The target is chloroplastic FAD synthetase 1 (RIBF1) from Arabidopsis thaliana.

Target sequence: AEGLSPVAGGIVALGKFDALHIGHRELAIQAARIGTPYLLSFVGLAEVLGWKPRAPIVAKCDRKRVLSSWASYCGNIAPVEFEIEFASVRHLNPQQFVEKLSRELRVCGVVAGENYRFGYRASGDASELVRLCKDFGISAYIINSVMDKNQVSVNTEEEDSKSKERGQVSSTRVRHALAAGDVRYVTELLGRPHRVISRTRTQDLTSKRGRISLQTSSLLNLPPGNGVYKACSLIVGDKHPISCKVIVDTSNLYIETEEERFHNSDESQEFQLLGIEFG

Starting minibinder sequence: SPELRDLVQEYMELAEELRKLAKETGDELLKQAAEKISEAIDLLTRAYEIDGGDWELIDLVFEAMQLLDEAKRLIEQAVKT

Folding the sequences together gives this model.
């Protein structure tokens, strides 16, 4: 039918899906229990503000791989991400936004976290989402925040709001863990190793004395903080991962591996995407 | 387009200069302008670090812009007197 949206009839998870961490995964899992799971992401906020966007936690080109890995949690249906330009919705009040979900996008239901805010001036909250969805014939499900079990098990004596905030999985917590170089903790928060993507000149993939040198400006997403990371994997194209050590400093990222020849020299592409997994 | 960090740095420098001049001259308008700029900086810093949705971020930024407009008017008034 003409005008049918890509998410019509689906269950749309609402939120800010910058990290695709295990809390975001939980929203997708719950959507999949109800119907066809989608994530609704807004894009273009930096352009609305006239700013340069900050480095993303997950490279745009890597998001589909991450979502595909959730298929085993989602009844063998990988959730699909649908993007909306923020400029097209920024002035909608909560009712107008839910009307868009119902009448324009034709979703059957939504899932959102308990702290979700939406609509002009962030005037809508989770309870208003439920109320408005009922008015427009959309099912709405509010999902509790996912807690970091390691933080909760370590601090059993402090059960106040501050203790709960320290245990909550969040994109801010992922960013802080990355900055601290705590890649094991990042893996726990994300439910996967952190993968950094570099857009690398093919000529730079030649190892010099077992070392590849990349500029941090070539990275498409946020690296961990300065340090040495011994248990990493290098991914070049669709080849098997290569074990490596990675050294991160302010301007450069160095990859050290015992293999000195790990790509074909006859590549016709000027640039390639290189994956680096930490942990 | 300018990066938020660069804009915040420029406003921090302006606020410091206004506080120094207000102390030297006793000008209450310049003092008030510096206070509004400092408050705007706090809002912009929170906007950069917020985990909330895009609507929460843009609301913080617009509040900061209002404070910066008020500071501009105070500075302009101080120059006229």
């Amino acid at each position: 039918a003409e005008g049918l949206s890509p998410v019509a009839g689906g269950i749309v998870a609402l939120g800010k899906f910058d990290a695709l961490h295990i809390g975001h995964r939980e929203l997708a899992i719950q959507a999949a229990r109800i119907g066809t799971p989608y994530l609704l992401s807004f894009v273009g906020l930096a352009e609305v503000l006239g700013w340069k966007p900050r480095a993303p936690i997950v490279a745009k080109c890597d998001r589909k791989r991450v979502l595909s890995s959730w298929a085993s949690y989602c009844g063998n249906i990988a959730p699909v991400e649908f993007e909306i330009e923020f400029a097209s919705v920024r002035h909608l009040n909560p009712q107008q936004f839910v009307e868009k979900l119902s009448r324009e996008l034709r979703v059957c239901g939504v899932v959102a976290g308990e702290n979700y805010r939406f609509g002009y001036r962030a005037s809508g909250d989770a309870s208003e989402l439920v109320r408005l969805c009922k008015d427009f014939g959309i099912s709405a499900y509010i999902i509790n925040s996912v807690m970091d079990k390691n933080q909760v098990s370590v601090n059993t004596e402090e059960e106040d709001s501050k203790s709960k905030e320290r245990g909550q999985v969040s994109s801010t917590r992922v960013r802080h863990a990355l900055a601290a170089g705590d890649v094991r903790y990042v893996t726990e928060l994300l439910g996967r190793p952190h993968r950094v993507i570099s857009r690398t000149r093919t000529q730079d993939l030649t190892s010099k004395r077992g070392r590849i040198s990349l500029q941090t400006s070539s990275l498409l997403n946020l690296p961990p903080g300065n340090g040495v990371y011994k248990a990493c994997s290098l991914i070049v194209g669709d080849k098997h991962p290569i074990s490596c050590k990675v050294i991160v400093d302010t301007s450069n990222l160095y990859i050290e591996t015992e293999e000195e020849r790990f790509h074909n020299s006859d590549e016709s592409q000027e640039f390639q995407l290189l994956g680096i997994e930490f942990g | 387009s300018p990066e938020l960090r660069d804009l915040v740095q420029e406003y921090m420098e302006l606020a410091e200069e206004l506080r120094k001049l207000a102390k030297e001259t006793g000008d209450e308008l310049l003092k008030q302008a510096a206070e509004k700029i400092s408050e705007a900086i706090d809002l912009l810093t929170r906007a950069y670090e917020i985990d909330g949705g895009d609507w929460e971020l843009i609301d913080l930024v617009f509040e900061a812009m209002q404070l910066l407009d008020e500071a501009k008017r105070l500075i302009e008034q101080a120059v006229k007197t």

Nothing here is measured: structures and effects on binding are all computed predictions.

The first mutant puts methionine in place of Ile58, which sits in binder helix 3 against target Leu49 and Phe86. The prediction is an improvement on the starting design, so this becomes the parent, the best design so far. Met58 also reaches target Arg90, probably because it is longer and more flexible, and binder Pro2 gains a backbone hydrogen bond to target Lys52.

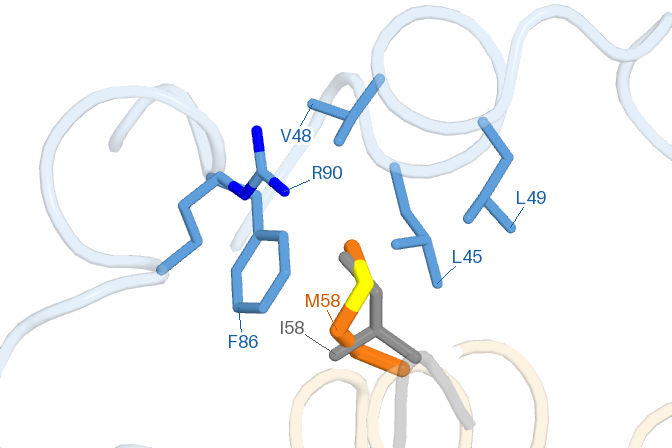
Methionine (orange) in place of Ile58 (gray), with target Leu49, Phe86 and Arg90 in blue. These views use one predicted model apiece and draw its polar contacts as dashes; some don't hold up in repeat predictions, and the text doesn't count them.

Leucine in place of Met58 comes with threonine in place of Asp59, which forms a salt bridge with target Arg121. The predicted outcome is a slight loss of binding, and the parent stays. Leu58 misses target Leu49, while neutral Thr59 touches Arg121 without pairing charges; either could account for the cost.

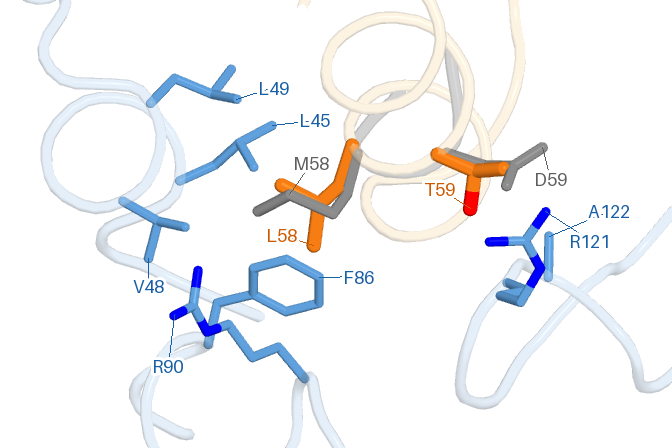
Leucine and threonine in place of Met58 and Asp59, near target Leu49, Phe86 and Arg121.

Leucine again replaces Met58, now with glutamate in place of Met65, a helix 3 residue with no lasting target contact. The target is expected to find this an essentially unchanged partner, and neither mutation is kept. Leu58 retains target Phe86 and Arg90 while Glu65 stays free, so the lost contact with target Leu49 may matter little.

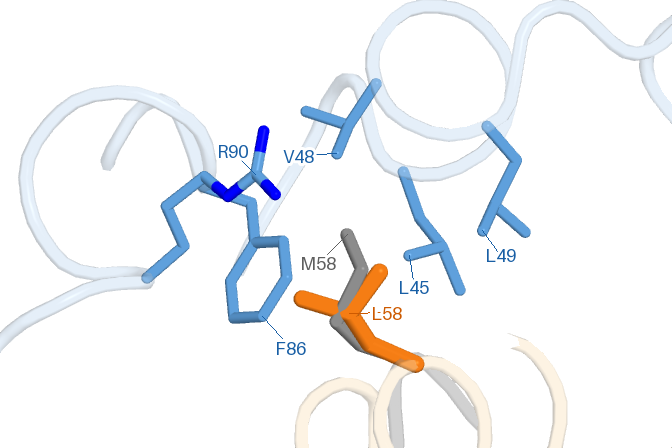
Leucine in place of Met58, beside target Leu49, Phe86 and Arg90.

Leucine in place of Met58 is next paired with methionine in place of Phe62, which rests on target Arg121 from helix 3. Predicted affinity is higher, and both mutations enter the parent. Leu58 touches target Phe86 and Arg90, but Met62 has no steady partner, so the contacts do not explain the gain.

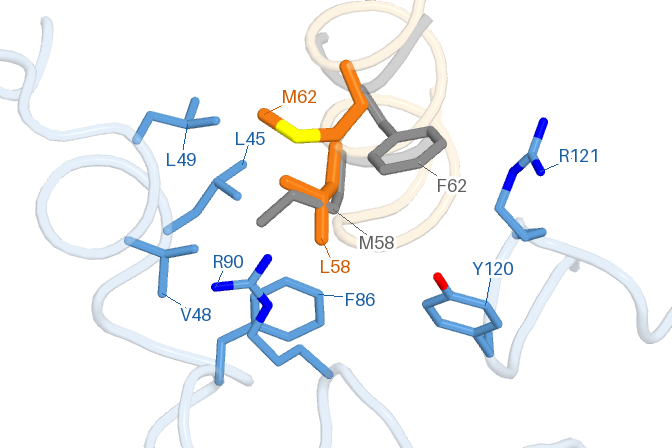
Leucine and methionine in place of Met58 and Phe62, near target Phe86, Arg90 and Arg121.

This mutant has leucine in place of Pro2, whose backbone bonds to target Lys52, and phenylalanine in place of the unengaged Met62. Computed affinity declines, and both are dropped. Leu2 keeps the bond and Phe62 finds no stable contact. Losing proline's rigidity or restoring the bulky ring could be responsible.

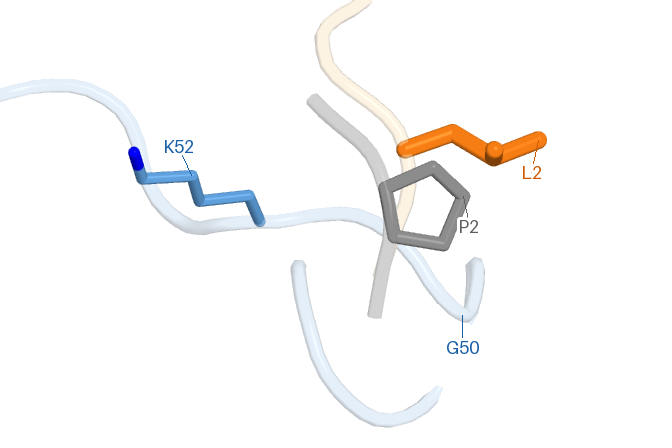
Leucine in place of Pro2, beside target Gly50 and Lys52.

Phenylalanine goes in place of Leu58, which lies against target Phe86 and Arg90, and glutamate in place of Met62. The prediction is a slight regression from the parent, which stands. Phe58 adds target Val48, Leu49 and Tyr120, and Glu62 hydrogen-bonds to that tyrosine, but binder Glu3 stops packing against target Lys52. The larger ring may shift how the binder sits.

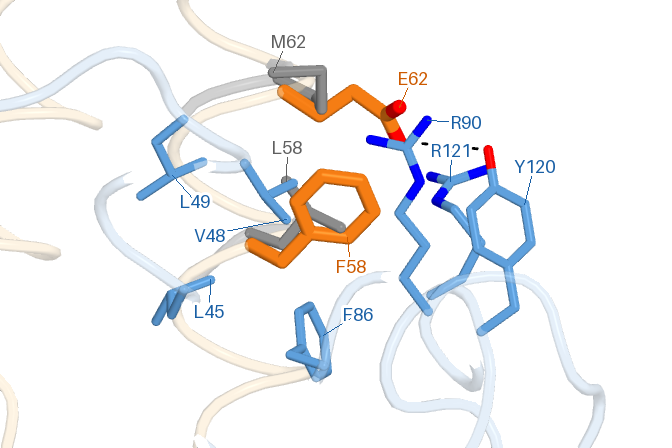
Phenylalanine and glutamate in place of Leu58 and Met62, near target Val48, Leu49 and Tyr120.

Phenylalanine is placed both at Leu4, which meets target Trp51 from helix 1, and at Met62. The modelled outcome is a loss of binding, so neither is retained. Phe4 still meets Trp51 and Phe62 reaches target Arg121, while binder Glu49 loses its hydrogen bond to target His176. A second setback involving Phe62 casts suspicion on that ring without isolating it.

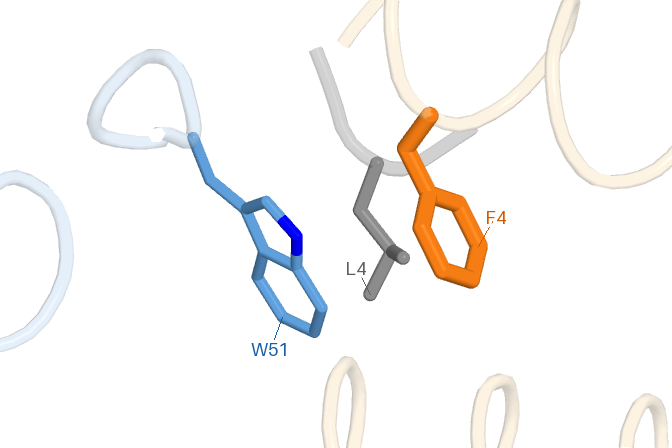
Phenylalanine in place of Leu4, beside target Trp51.

With phenylalanine in place of Leu58, next to target Phe86 and Arg90, and tyrosine in place of Met62, the target is predicted to find the binder a looser partner. The parent stays. Phe58 spreads onto target Leu45, Val48 and Leu49, while Tyr62 only grazes target Tyr120. Hydrogen bonds from binder Glu49 and Trp55 disappear, suggesting that two rings here disturb the fit elsewhere.

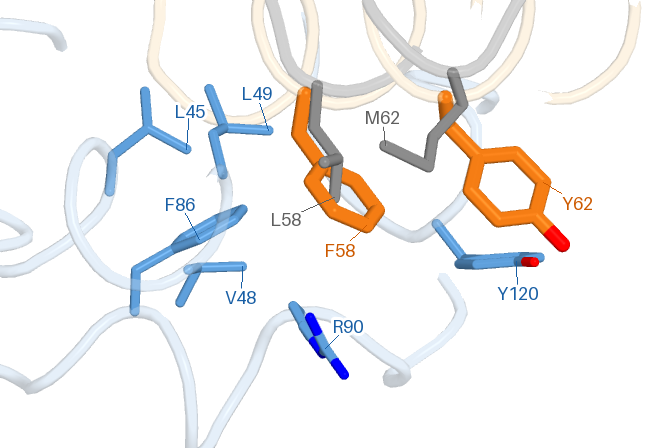
Phenylalanine and tyrosine in place of Leu58 and Met62, near target Leu45, Phe86 and Tyr120.

The next mutant has glutamine in place of Arg46, off the interface in helix 2, and isoleucine in place of Leu57, which touches target Leu45 from helix 3. Modelled affinity is higher, and both are carried forward. Ile57 keeps Leu45 and adds target Lys16, whereas Gln46 remains unengaged. Branching nearer the backbone may fill this spot better, although removing a positive charge could also help against a site rich in lysine and arginine.

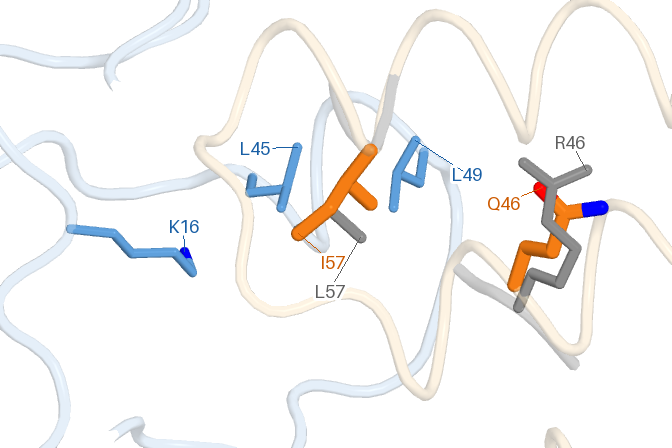
Isoleucine and glutamine in place of Leu57 and Arg46, with target Lys16, Leu45 and Leu49.

Arginine returns in place of Gln46 and leucine in place of Ile57, along with leucine in place of Met62, which now brushes target Tyr120. Predicted affinity declines from the parent, which is retained. Leu57 loses target Lys16, and Leu62 only skims target Tyr120 and Arg121. Undoing the previous gain is the simplest explanation, though Leu62 may contribute.

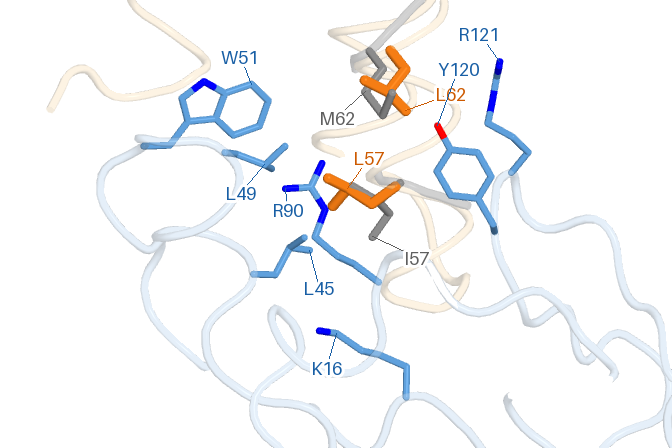
Leucines in place of Ile57 and Met62, near target Lys16, Leu45, Tyr120 and Arg121.

Threonine goes in place of Gly53, which lies in the loop before helix 3 and hardly reaches target Lys16. The prediction is an improvement, giving a new parent. Thr53 packs against target Tyr116 and hydrogen-bonds to the backbone of target Arg117. These contacts, and perhaps a stiffer loop, appear to outweigh the hydrogen bonds that binder Asp51 and Trp55 lose.

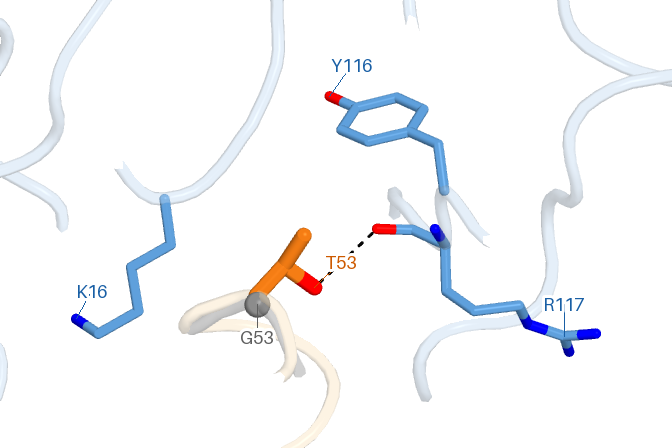
Threonine in place of Gly53, with target Lys16, Tyr116 and Arg117.

Glutamine in place of Tyr48, which lies on target Arg54 from helix 2, comes with tyrosines in place of Ile50, a loop residue just reaching target Thr172, and Leu58, now against target Val48, Phe86 and Arg90. The predicted outcome is a loss of binding, and all are discarded. Tyr50 and Tyr58 hydrogen-bond to target Lys164 and Arg90 respectively, but Gln48 keeps only the backbone bond to Arg54. Lost aromatic packing at 48 or extra bulk at 58 may outweigh the new bonds.

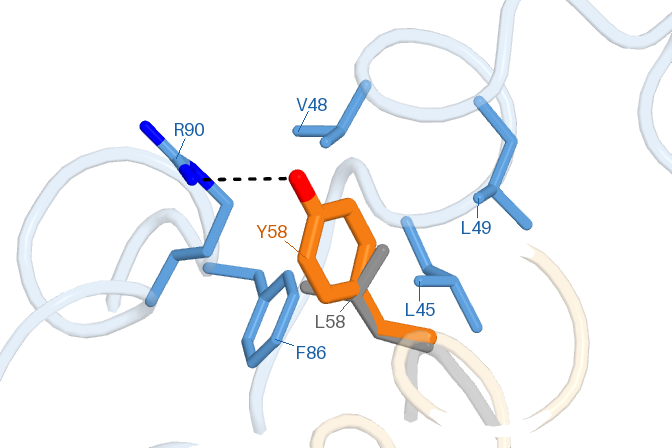
Tyrosine in place of Leu58, among target Val48, Leu49, Phe86 and Arg90.

Arginine goes in place of Ser1, which touches target Trp51 and Lys52, and glutamates in place of Gln9 and Gln66, unengaged in helices 1 and 3. The target is expected to bind this mutant about as tightly as the parent, which stays. Arg1 adds target Gly50, Glu66 pairs with target Arg121, and Glu9 stays free. The new salt bridge may barely repay the cost of displacing water.

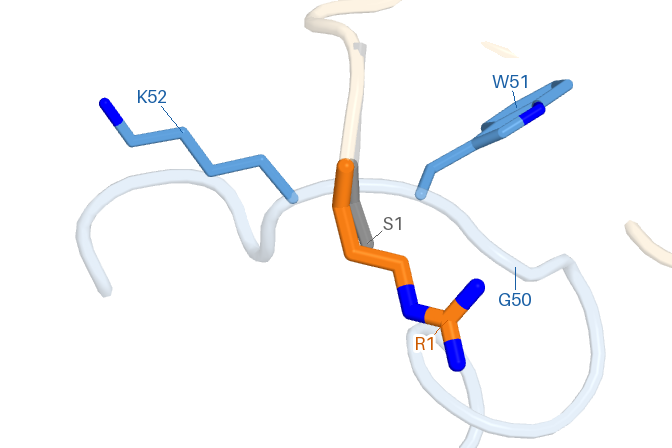
Arginine in place of Ser1, beside target Gly50, Trp51 and Lys52.

Arginine in place of Ser1 is now combined with glutamate in place of Met65, still off the interface. Predicted affinity is slightly higher, and both join the parent. Arg1 lies along target Gly50 and Trp51 and forms a salt bridge with target Glu47, while Glu65 has no regular partner. Each mutation has appeared in a neutral mutant, so neither earns the credit alone.

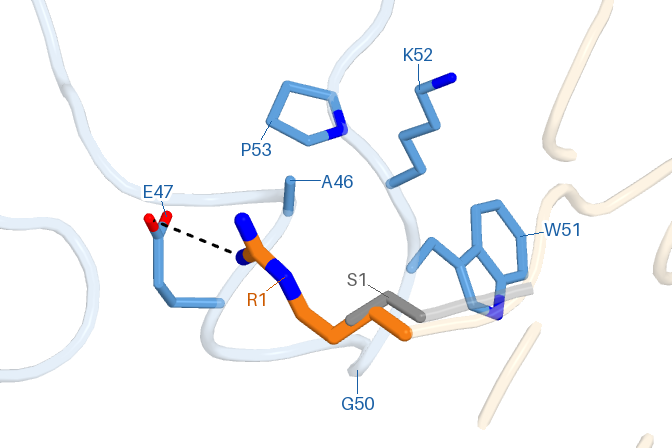
Arginine in place of Ser1, with target Glu47, Gly50 and Trp51.

Glutamine goes in place of Asp42, a helix 2 residue without lasting target contact. Computed affinity shows no real departure from the parent, and the mutation is left out. Gln42 is equally unengaged. Binder Arg1 loses its bridge to target Glu47 while Asp51 gains contact with target Ser171, so these shifts are probably minor or offsetting.

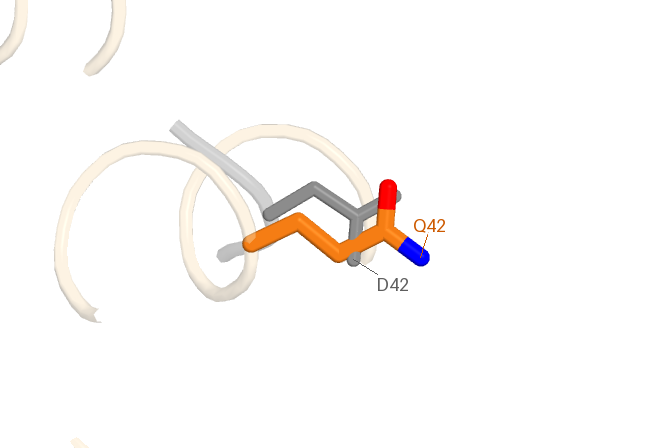
Glutamine in place of Asp42, with no target residue close enough to show.

Methionine in place of Lys72 alters a helix 3 position clear of the target. The prediction is essentially no change, and the parent stands. Met72 also lies outside the interface, which probably explains the indifference.

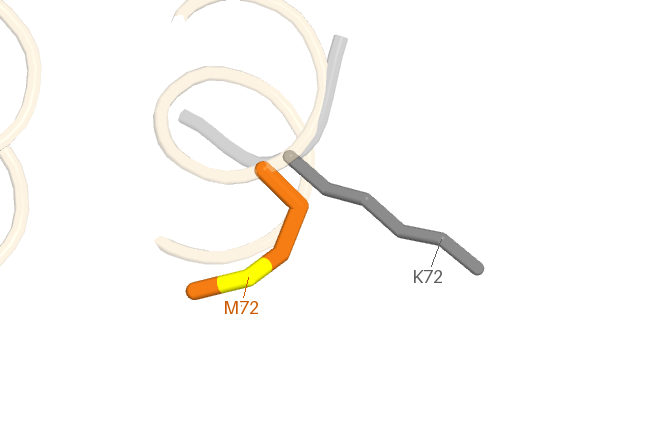
Methionine in place of Lys72, with no target residue nearby.

Serine goes in place of Glu3, which packs and pairs charges with target Lys52 from the N-terminal loop. The modelled outcome is no real change in binding, and Glu3 stays. Ser3 scarcely reaches Lys52, but binder Asp51 and Glu56 gain polar contacts with target Lys164, which may compensate.

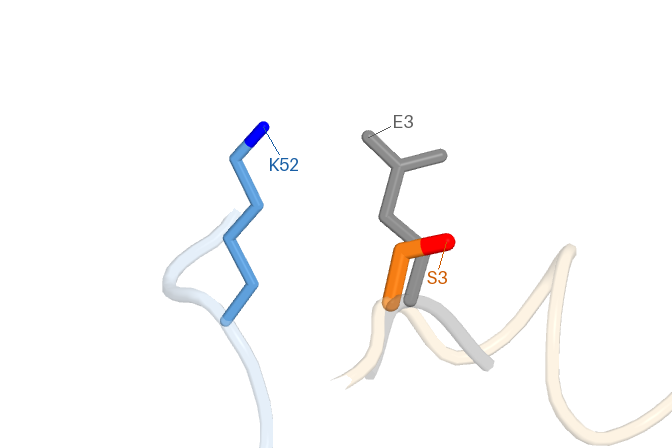
Serine in place of Glu3, beside target Lys52.

This mutant has tryptophan in place of Arg1, partner of target Glu47; asparagine in place of Asp51, a loop residue against target Ser170 and Ser171; and glutamate in place of Asp54, which bridges to target Lys16 from helix 3. The target is predicted to find it a comparable partner, and the parent remains. Trp1 spreads over target Leu45, Leu49, Trp51, Pro53 and Arg54, and Asn51 preserves the old contacts. Binder Glu54 and Glu3 lack the parent's salt bridges, possibly cancelling the added packing.

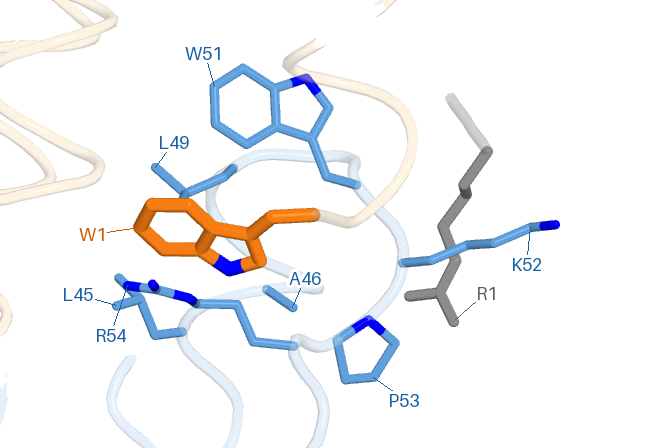
Tryptophan in place of Arg1, with the old binder overlaid on the new pose, near target Leu49, Trp51 and Pro53.

Glutamate is tried alone in place of the unengaged Gln66. Predicted affinity is similar to the parent's, and the mutation is not kept. Glu66 again pairs with target Arg121, while binder Arg1 leaves target Glu47 and binder Leu44 leaves target Trp51. With binder Asp59 already serving Arg121, a second acid may add little.

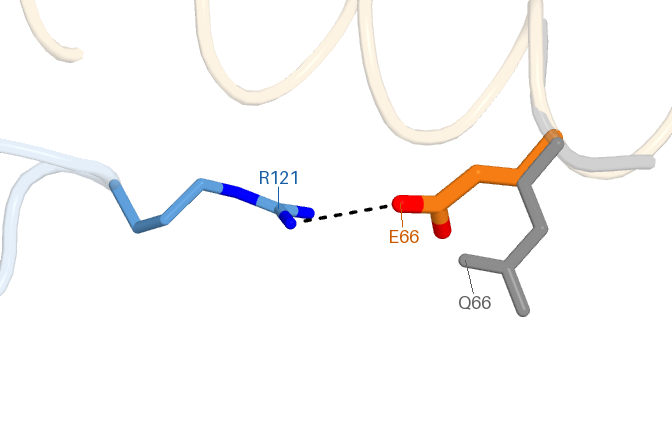
Glutamate in place of Gln66, beside target Arg121.

The best design carries the mutations to Arg1, Gln46, Thr53, Ile57, Leu58, Met62 and Glu65. It is predicted to bind far better than the starting design, with a confidently modelled interface.

Final sequence: RPELRDLVQEYMELAEELRKLAKETGDELLKQAAEKISEAIDLLTQAYEIDGTDWEILDLVMEAEQLLDEAKRLIEQAVKT

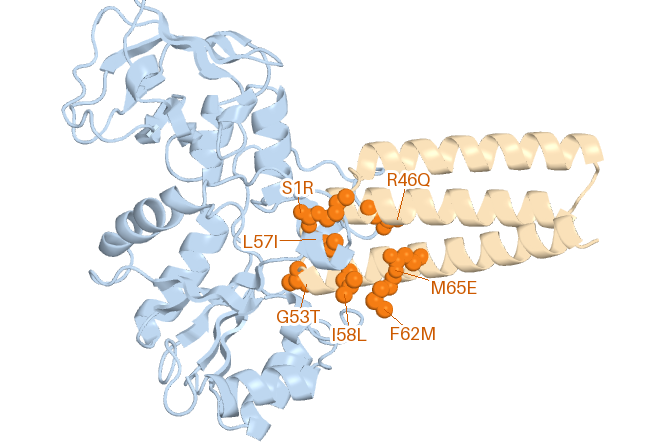
The final complex, with the target pale blue, the binder pale orange and side chains that differ from the start as orange spheres.

The predictions favor an interface built on binder helix 3 and the loop before it. Binder Trp55, never mutated, sits among target Phe42, Phe86, Val89, Phe97 and Phe118, flanked by acids at binder positions 54 and 59 that pair with target Lys16 and Arg121. Threonine is preferred to glycine at binder position 53, where it offers packing and a hydrogen bond. Medium-sized nonpolar side chains suit the rest of this helix face: isoleucine at 57, leucine or methionine at 58, and methionine at 62, though most of that evidence comes from combined mutations.

Binder Leu4, Leu44 and Val61 supply a second hydrophobic patch around target Trp51, and binder Tyr48 covers target Arg54. Positions 1 and 3 appear tolerant. The predictions argue against aromatic rings at binder positions 58 and 62, since every mutant introducing one fares worse, always alongside other mutations. They offer little reward for extra salt bridges at the rim or for lone mutations away from the interface.